# Designing a minibinder against an NlpC/P60 domain

The target is an NlpC/P60 domain-containing protein from Gammaproteobacteria.

Target sequence: MRLNIWPMMVLALLLVGCSGTPKMAPEVPAVAAPIDPVQSDVLFRAFSLIGTPYRYGGSSPDTGFDCSGLIHYVYREAAGMSLPRTTSGLNALQSQAPANALRPGDLVLFAMGGRRVDHAGIYVGEGRFLHAPSTGGRVRVDELQASHWQRTFKGARRVLD

Starting binder, 63 residues: DEEEYSSLLDRIRRILKKFKKKKGDKGGREEVFKELRKIVKKNDADHLRKLVFKEIFDLLDDQ

The two are predicted to dock like this:
């Protein structure tokens, strides 16, 4: 008795690897985009706030920021712009930015808790964004290519031109 | 002007070294970025802006 068949079981299922279309994810550009003077002012203001505590409903460096409060403050102070104060307002902005061609000063939007955009940050170049993350955190820079941010990414808005 | 550009680069690098020395000092780090902004704005050159932000990103990676 014994025949032991070692059949080369070809898993025909390999042929059905119709790869699920990858989500449109943000990409790091091969060549760094130029940074113009307005973008520079926005980035310097944003970087100067690194370490500021997160505060729900916060809008100032003295008391802390939530995610949209940080964005509102930075663009008002650096560019004289009055951006919406809420993530729903930021999501409603019509000036879409392509995820594969982000520029410093673009807003990046996330759905952290579900389907609705509920988080936002400032793209600062080289695949990085600056944000006020959540209670207990501080303004910091994170990488868009990290799996958590890739998974929750919902789009971008171009507010500087 | 090669000497003026080199002098600016040295000044920028010295300011960024202050950033490392002020680790954990949020107010001191904020002053570093304000100082850098003044230099970049005063000299307002595409090449200088690009260089300064590259140095900042390199610094952030070292944290």
């Amino acid at each position: 008795m014994r025949l032991n068949i070692w059949p080369m079981m070809v898993l025909a299922l390999l042929l059905v690897g119709c790869s699920g279309t990858p989500k449109m994810a943000p990409e790091v550009p091969a060549v760094a985009a130029p940074i113009d003077p307005v973008q520079s002012d926005v980035l310097f203001r944003a970087f100067s706030l690194i370490g500021t505590p997160y505060r729900y409903g916060g809008s100032s460096p003295d008391t802390g920021f939530d995610c949209s409060g940080l964005i509102h403050y930075v663009y008002r102070e650096a560019a004289g712009m009055s951006l919406p104060r809420t993530t729903s307002g930021l999501n409603a902005l019509q000036s879409q930015a392509p995820a594969n061609a982000l520029r410093p000063g673009d807003l990046v939007l996330f759905a952290m808790g579900g389907r609705r955009v509920d988080h936002a940050g400032i793209y600062v170049g080289e695949g990085r964004f600056l944000h006020a993350p959540s209670t207990g955190g501080r303004v910091r820079v994170d990488e868009l290519q990290a799996s958590h941010w890739q998974r929750t990414f919902k789009g971008a808005r171009r507010v500087l031109d | 002007d090669e000497e003026e550009y080199s002098s600016l680069l040295d000044r920028i690098r010295r300011i960024l070294k202050k950033f490392k020395k002020k680790k954990g000092d949020k107010g001191g780090r904020e002053e570093v970025f304000k100082e850098l902004r003044k230099i970049v704005k005063k000299n307002d050159a595409d090449h200088l802006r690009k260089l300064v932000f590259k140095e900042i990103f390199d610094l952030l990676d070292d944290q």

Nothing here rests on measurement: every structure and outcome is predicted.

## Binder helices 1 and 2

For the K26→E variant, binding to the target probably persists unchanged. Binder K26, in helix 2, only grazes the target stretch from I50 to P53, and glutamate grazes most of the same residues. So loose a contact may be indifferent to charge. The starting design remains the incumbent, the best design so far and the basis of the next variant.

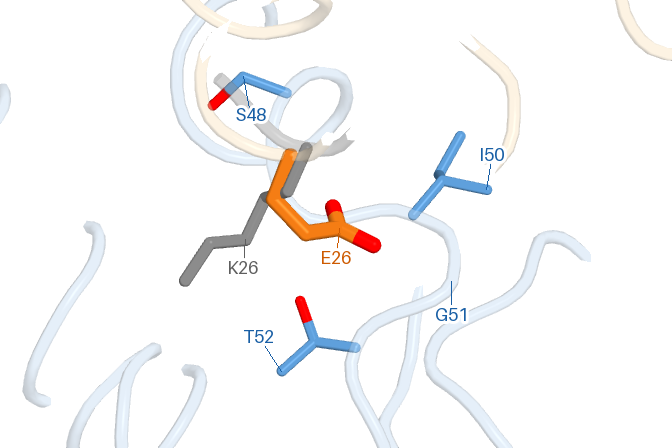
K26→E near target S48, I50, G51 and T52, with the old binder laid onto the new pose, the old side chain gray, the new one orange and target residues blue. Dashes in these pictures mark polar contacts in a single prediction; the text follows the consensus of the predictions, so the two can differ.

Judged against the incumbent, F19→L confers improved predicted binding. Neither side chain at this helix 1 position keeps in contact with the target, so the interface offers no explanation. Leucine may suit the binder's own fold better. The replacement is carried forward.

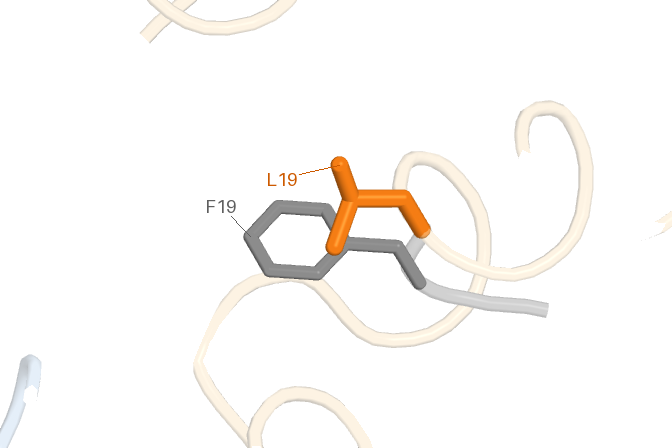
F19→L, with no target residue close enough to draw.

## Around target F44 and F47

Relative to the incumbent, V52→I makes a poorer binder in the prediction. Both side chains, in binder helix 3, rest against target F44. Elsewhere contacts shift: binder R37 loses its salt bridge to target D41, while binder E30 gains one to target R45. The extra carbon may disturb how the helices sit on the target. Valine stays.

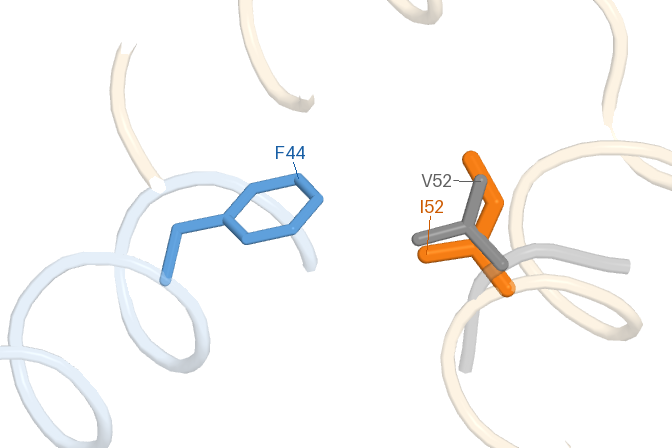
V52→I beside target F44.

Against the incumbent, V52→G is predicted to leave the binder far weaker, and no reliable complex emerges. Glycine removes the side chain that meets target F44 and also tends to destabilize helices. With both a larger and a smaller residue losing, the position appears to need a close fit.

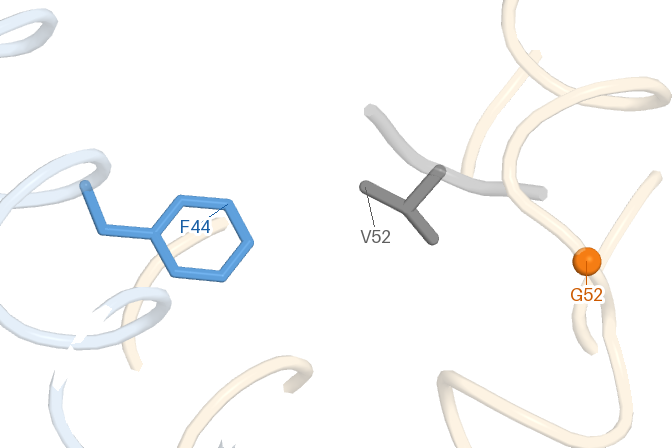
V52→G beside target F44, with the variant laid onto the earlier design's pose.

For the F57→L variant, binding probably improves greatly. Binder F57, in helix 3, lies against target F47, V124, G125, E126 and R128, and leucine keeps all of these but G125. Further along the helix, binder D46 and K50 gain contacts with the target loop at P34 and I35, including a hydrogen bond from D46 to the I35 backbone. Plausibly, the smaller hydrophobic side chain lets the whole helix settle better. This variant becomes the incumbent.

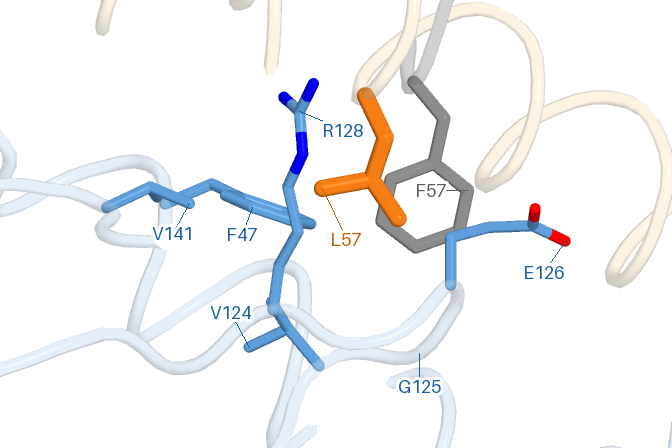
F57→L among target F47, V124, G125, E126, R128 and V141.

Judged against the incumbent, K26→E + L36→E confers greatly diminished predicted binding, with no dependable placement on the target. In the incumbent, binder K26 rests on target G51 and T52, and binder L36, also in helix 2, on target F44. Burying a carboxylate against an aromatic ring is generally costly, but the two effects cannot be separated here. Neither replacement is kept.

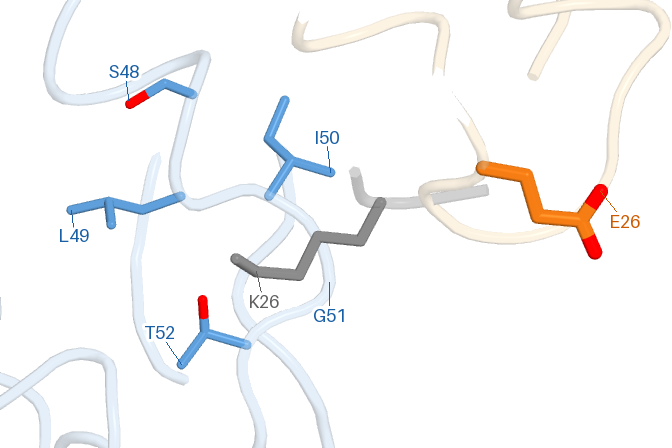
K26→E near target S48 to T52, with the variant laid onto the earlier design's pose.

## The target loop from A32 to I35

Relative to the incumbent, K50→Q makes a better binder in the prediction. The lysine, in binder helix 3, leans on target I35. Glutamine instead touches target A32 and hydrogen-bonds to the backbone of A32 and A33, although binder D46 loses its bond to I35. A neutral amide may suit this nonpolar loop with its accessible backbone. Q50 is carried forward.

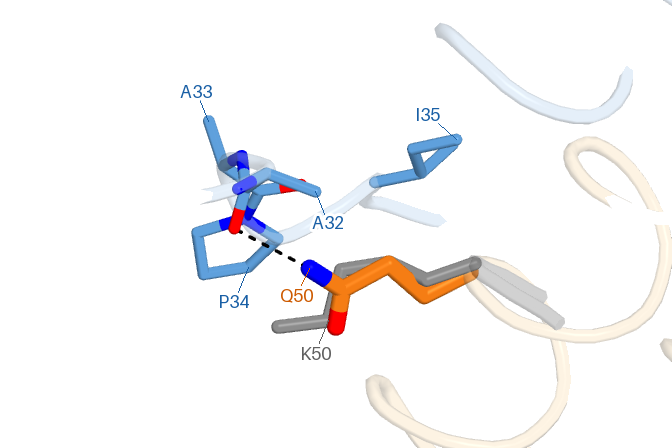
K50→Q beside target A32, A33, P34 and I35.

Against the incumbent, Q50→I is predicted to leave binding about the same. Isoleucine gives up the backbone hydrogen bonds and lies against target I35. Those bonds therefore seem dispensable if enough hydrophobic contact replaces them. Glutamine stays.

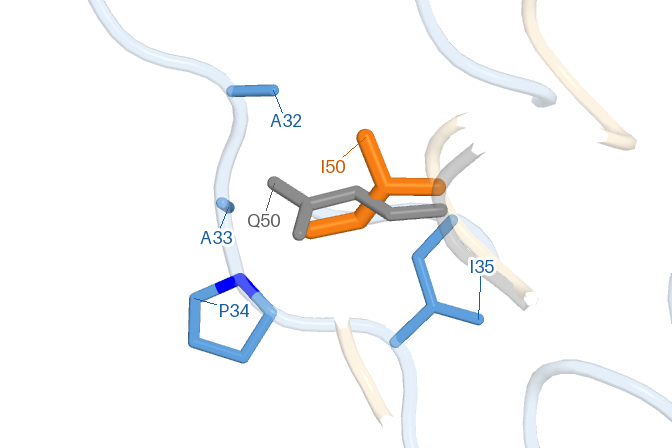
Q50→I beside target A32, A33, P34 and I35.

For the R11→K + Q50→A variant, binding probably deteriorates. Binder position 11, in helix 1, has no lasting target contact with either residue. A50 touches target I35 but loses glutamine's hydrogen bonds, and binder K54 loses its salt bridge to target E126. Alanine may be too small to compensate as isoleucine does, though this pair alone cannot show it. Both replacements are dropped.

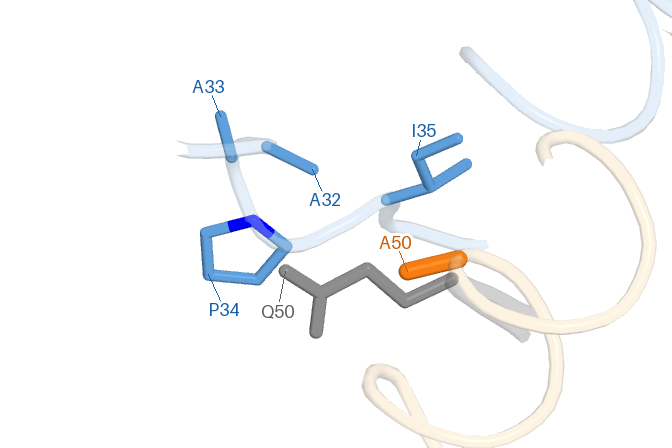
Q50→A beside target A32, A33, P34 and I35.

## Target G51 and T52, binder helix 1 and target F44

Judged against the present incumbent, K26→E confers diminished predicted binding. Binder K26 rests on target G51 and T52. Glutamate keeps G51, loses T52 and forms a salt bridge with target R138, so a new ion pair is no guarantee of progress. The same replacement was neutral in the starting design, perhaps because lysine then had little contact to lose. K26 stays.

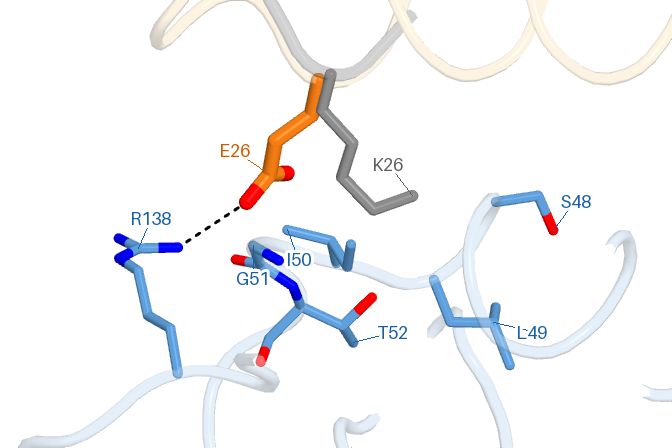
K26→E near target S48 to T52 and R138.

Relative to the incumbent, R11→K + I12→A makes a poorer binder in the prediction. Neither helix 1 position holds a target contact before or after. Yet binder K26 leaves target G51 and T52, and binder Q50 loses its bond to target A32, while binder R29 gains one to the target I50 backbone. Trimming isoleucine might loosen the binder's core and shift its helices. The pair is discarded.

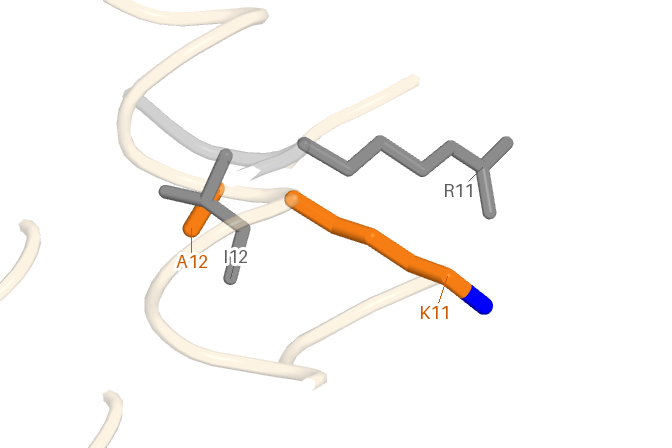
R11→K + I12→A, with no target residue close enough to draw.

Against this incumbent, V52→I is predicted to leave the binder far weaker. Valine and isoleucine both only brush target F44 here, so the contacts do not explain the size of the loss. A second setback for isoleucine does suggest limited room, possibly within the binder itself. V52 is retained.

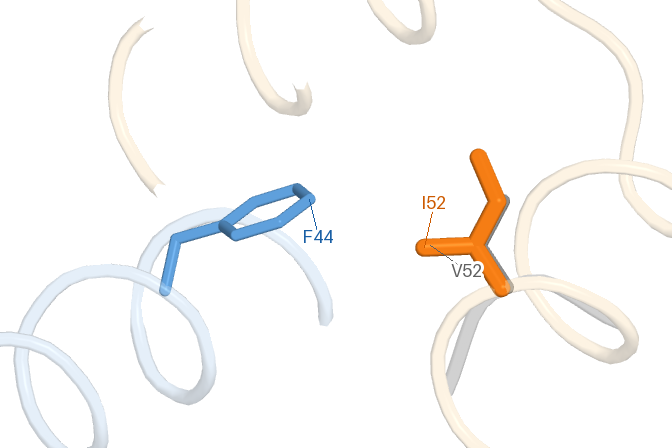
V52→I beside target F44.

For the R11→K variant, binding probably persists unchanged. Both residues are positively charged and neither engages the target, though binder V52 comes into firmer contact with target F44. The incumbent stands. This result suggests that the earlier losses with R11→K came mainly from its partners, Q50→A and I12→A.

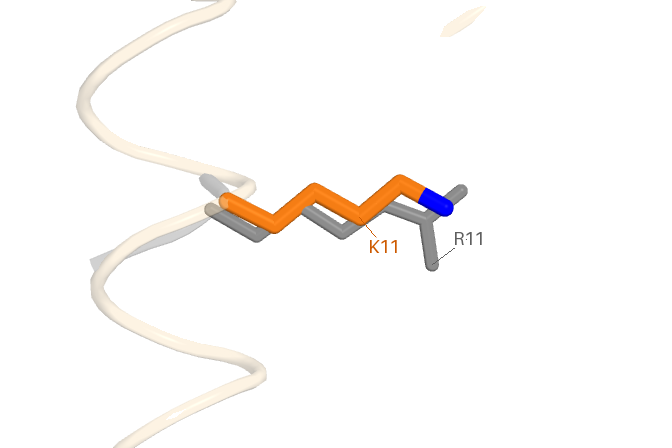
R11→K, with no target residue close enough to draw.

Judged against the incumbent, K26→G confers diminished predicted binding. Glycine loses lysine's contacts with target G51 and T52, and added contacts from binder V52 to target F44 and binder L60 to target V141 do not make up the difference. As with glutamate, lysine's long reach appears to be missed, and glycine may also weaken helix 2. K26 stays.

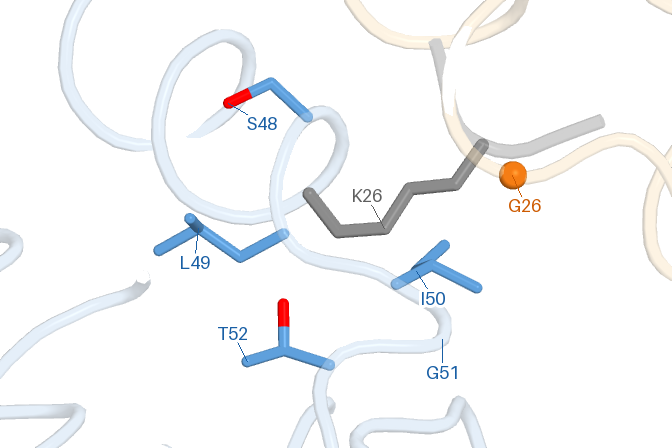
K26→G near target S48 to T52.

## Target E126 and R128

Relative to the incumbent, I15→L + K54→S makes a better binder in the prediction. Binder position 15, in helix 1, stays clear of the target. In helix 3, the salt bridge from K54 to target E126 becomes a serine hydrogen bond, and binder Q50 gains contact with target P34. The gain could come from internal packing, the shorter polar contact or both. The pair is carried forward.

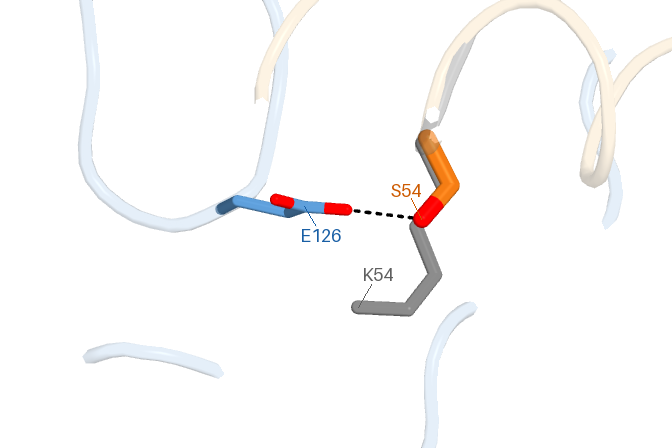
K54→S beside target E126.

Against the incumbent, D61→N is predicted to leave binding about the same. Binder D61, in helix 3, forms a salt bridge with target R128 but also sits near the like charge of target E143. Asparagine still touches R128 and removes both attraction and repulsion, which may roughly cancel. D61 stays.

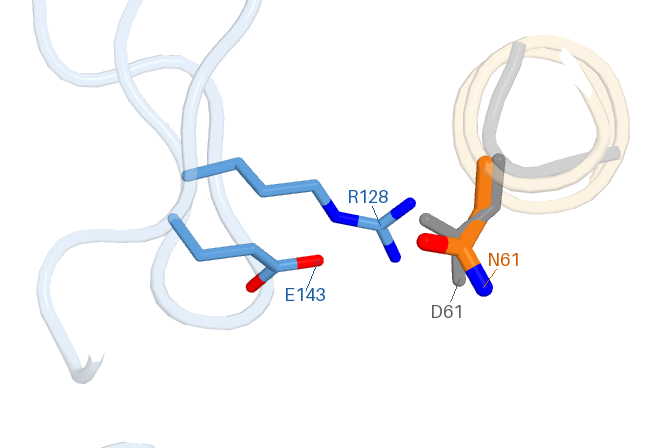
D61→N beside target R128 and E143.

## Binder helix 1, target S48 and the loop at A33

For R11→K in this incumbent, binding again probably persists unchanged. Neither side chain has a lasting contact with the target, consistent with a position that accepts either basic residue. Arginine is kept.

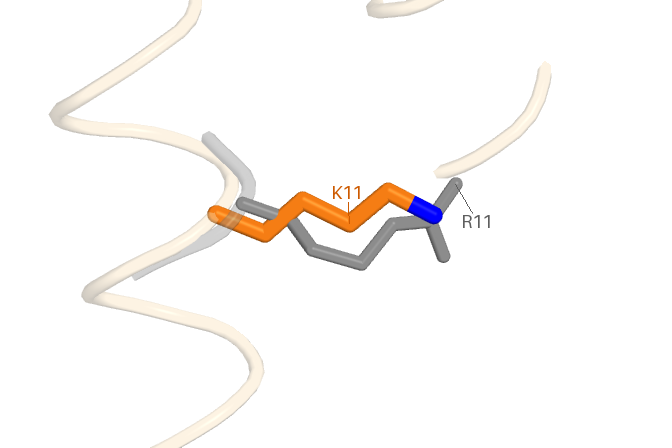
R11→K, with no target residue close enough to draw.

Judged against the incumbent, E30→K confers no clear change in predicted binding. Binder E30, in helix 2, rests on target S48, whereas lysine only skims it. Tolerance of a charge reversal suggests that this contact contributes little. E30 stays.

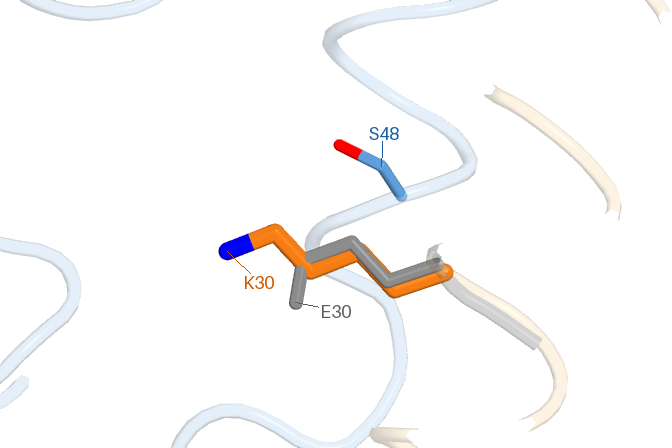
E30→K beside target S48.

Relative to the incumbent, Q50→A makes a far poorer binder in the prediction. Binder Q50 hydrogen-bonds to the backbone of target A33 and lies against P34 and I35, of which alanine keeps only I35. Isoleucine earlier matched glutamine without hydrogen bonds, so the position seems to need either polar reach or hydrophobic bulk. Alanine supplies neither and is not kept.

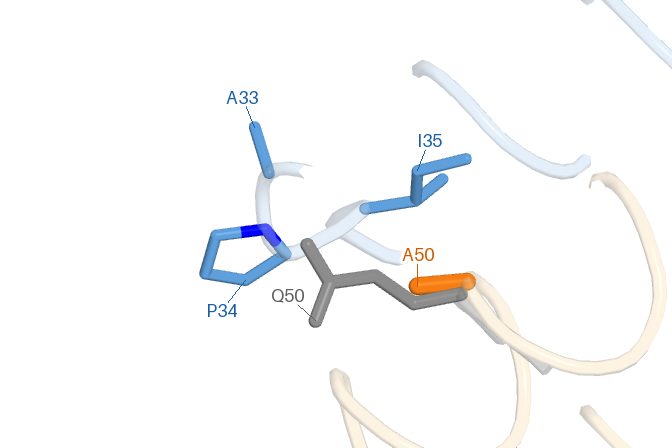
Q50→A beside target A33, P34 and I35, with the old binder laid onto the new pose.

## The whole complex

The best design carries I15→L + F19→L + K50→Q + K54→S + F57→L. It is predicted to bind far better than the starting design, with a confidently modelled interface.

Its sequence: DEEEYSSLLDRIRRLLKKLKKKKGDKGGREEVFKELRKIVKKNDADHLRQLVFSEILDLLDDQ

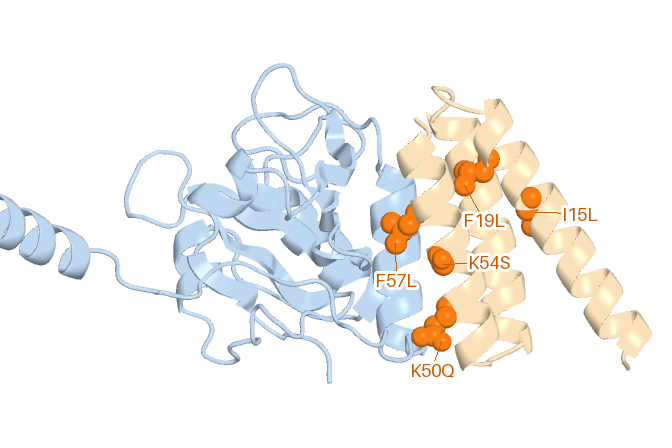
The whole final complex, with the target pale blue, the binder pale orange and side chains that differ from the start shown as orange spheres.

## What this target wants from a binder

The predictions favor a hydrophobic face over target F44 and F47, supplied by binder F33, L36, V40, V52, F53, I56, L57 and L60. Fit appears to matter more than bulk: leucine is strongly preferred to phenylalanine at 57, and valine to both isoleucine and glycine at 52. Glutamate at 36 is suspect, though tested only in a pair, and the other positions on this face were never varied.

At the target loop from A32 to I35, the predictions favor a sizeable uncharged residue at binder position 50, glutamine or isoleucine, over lysine or alanine. Binder R49 also holds the backbone of target I35. At target G51 and T52, they favor lysine at binder position 26 over glutamate or glycine once that contact has formed.

Around the rim, binder R37 and K41 pair with target D41, S54 with target E126, and D61 with target R128. Charge seems to matter little at binder positions 30 and 61, and adding a salt bridge need not help. Away from the target, the predictions favor leucine at 19, support leucine at 15 only together with S54, and caution against shrinking I12 to alanine.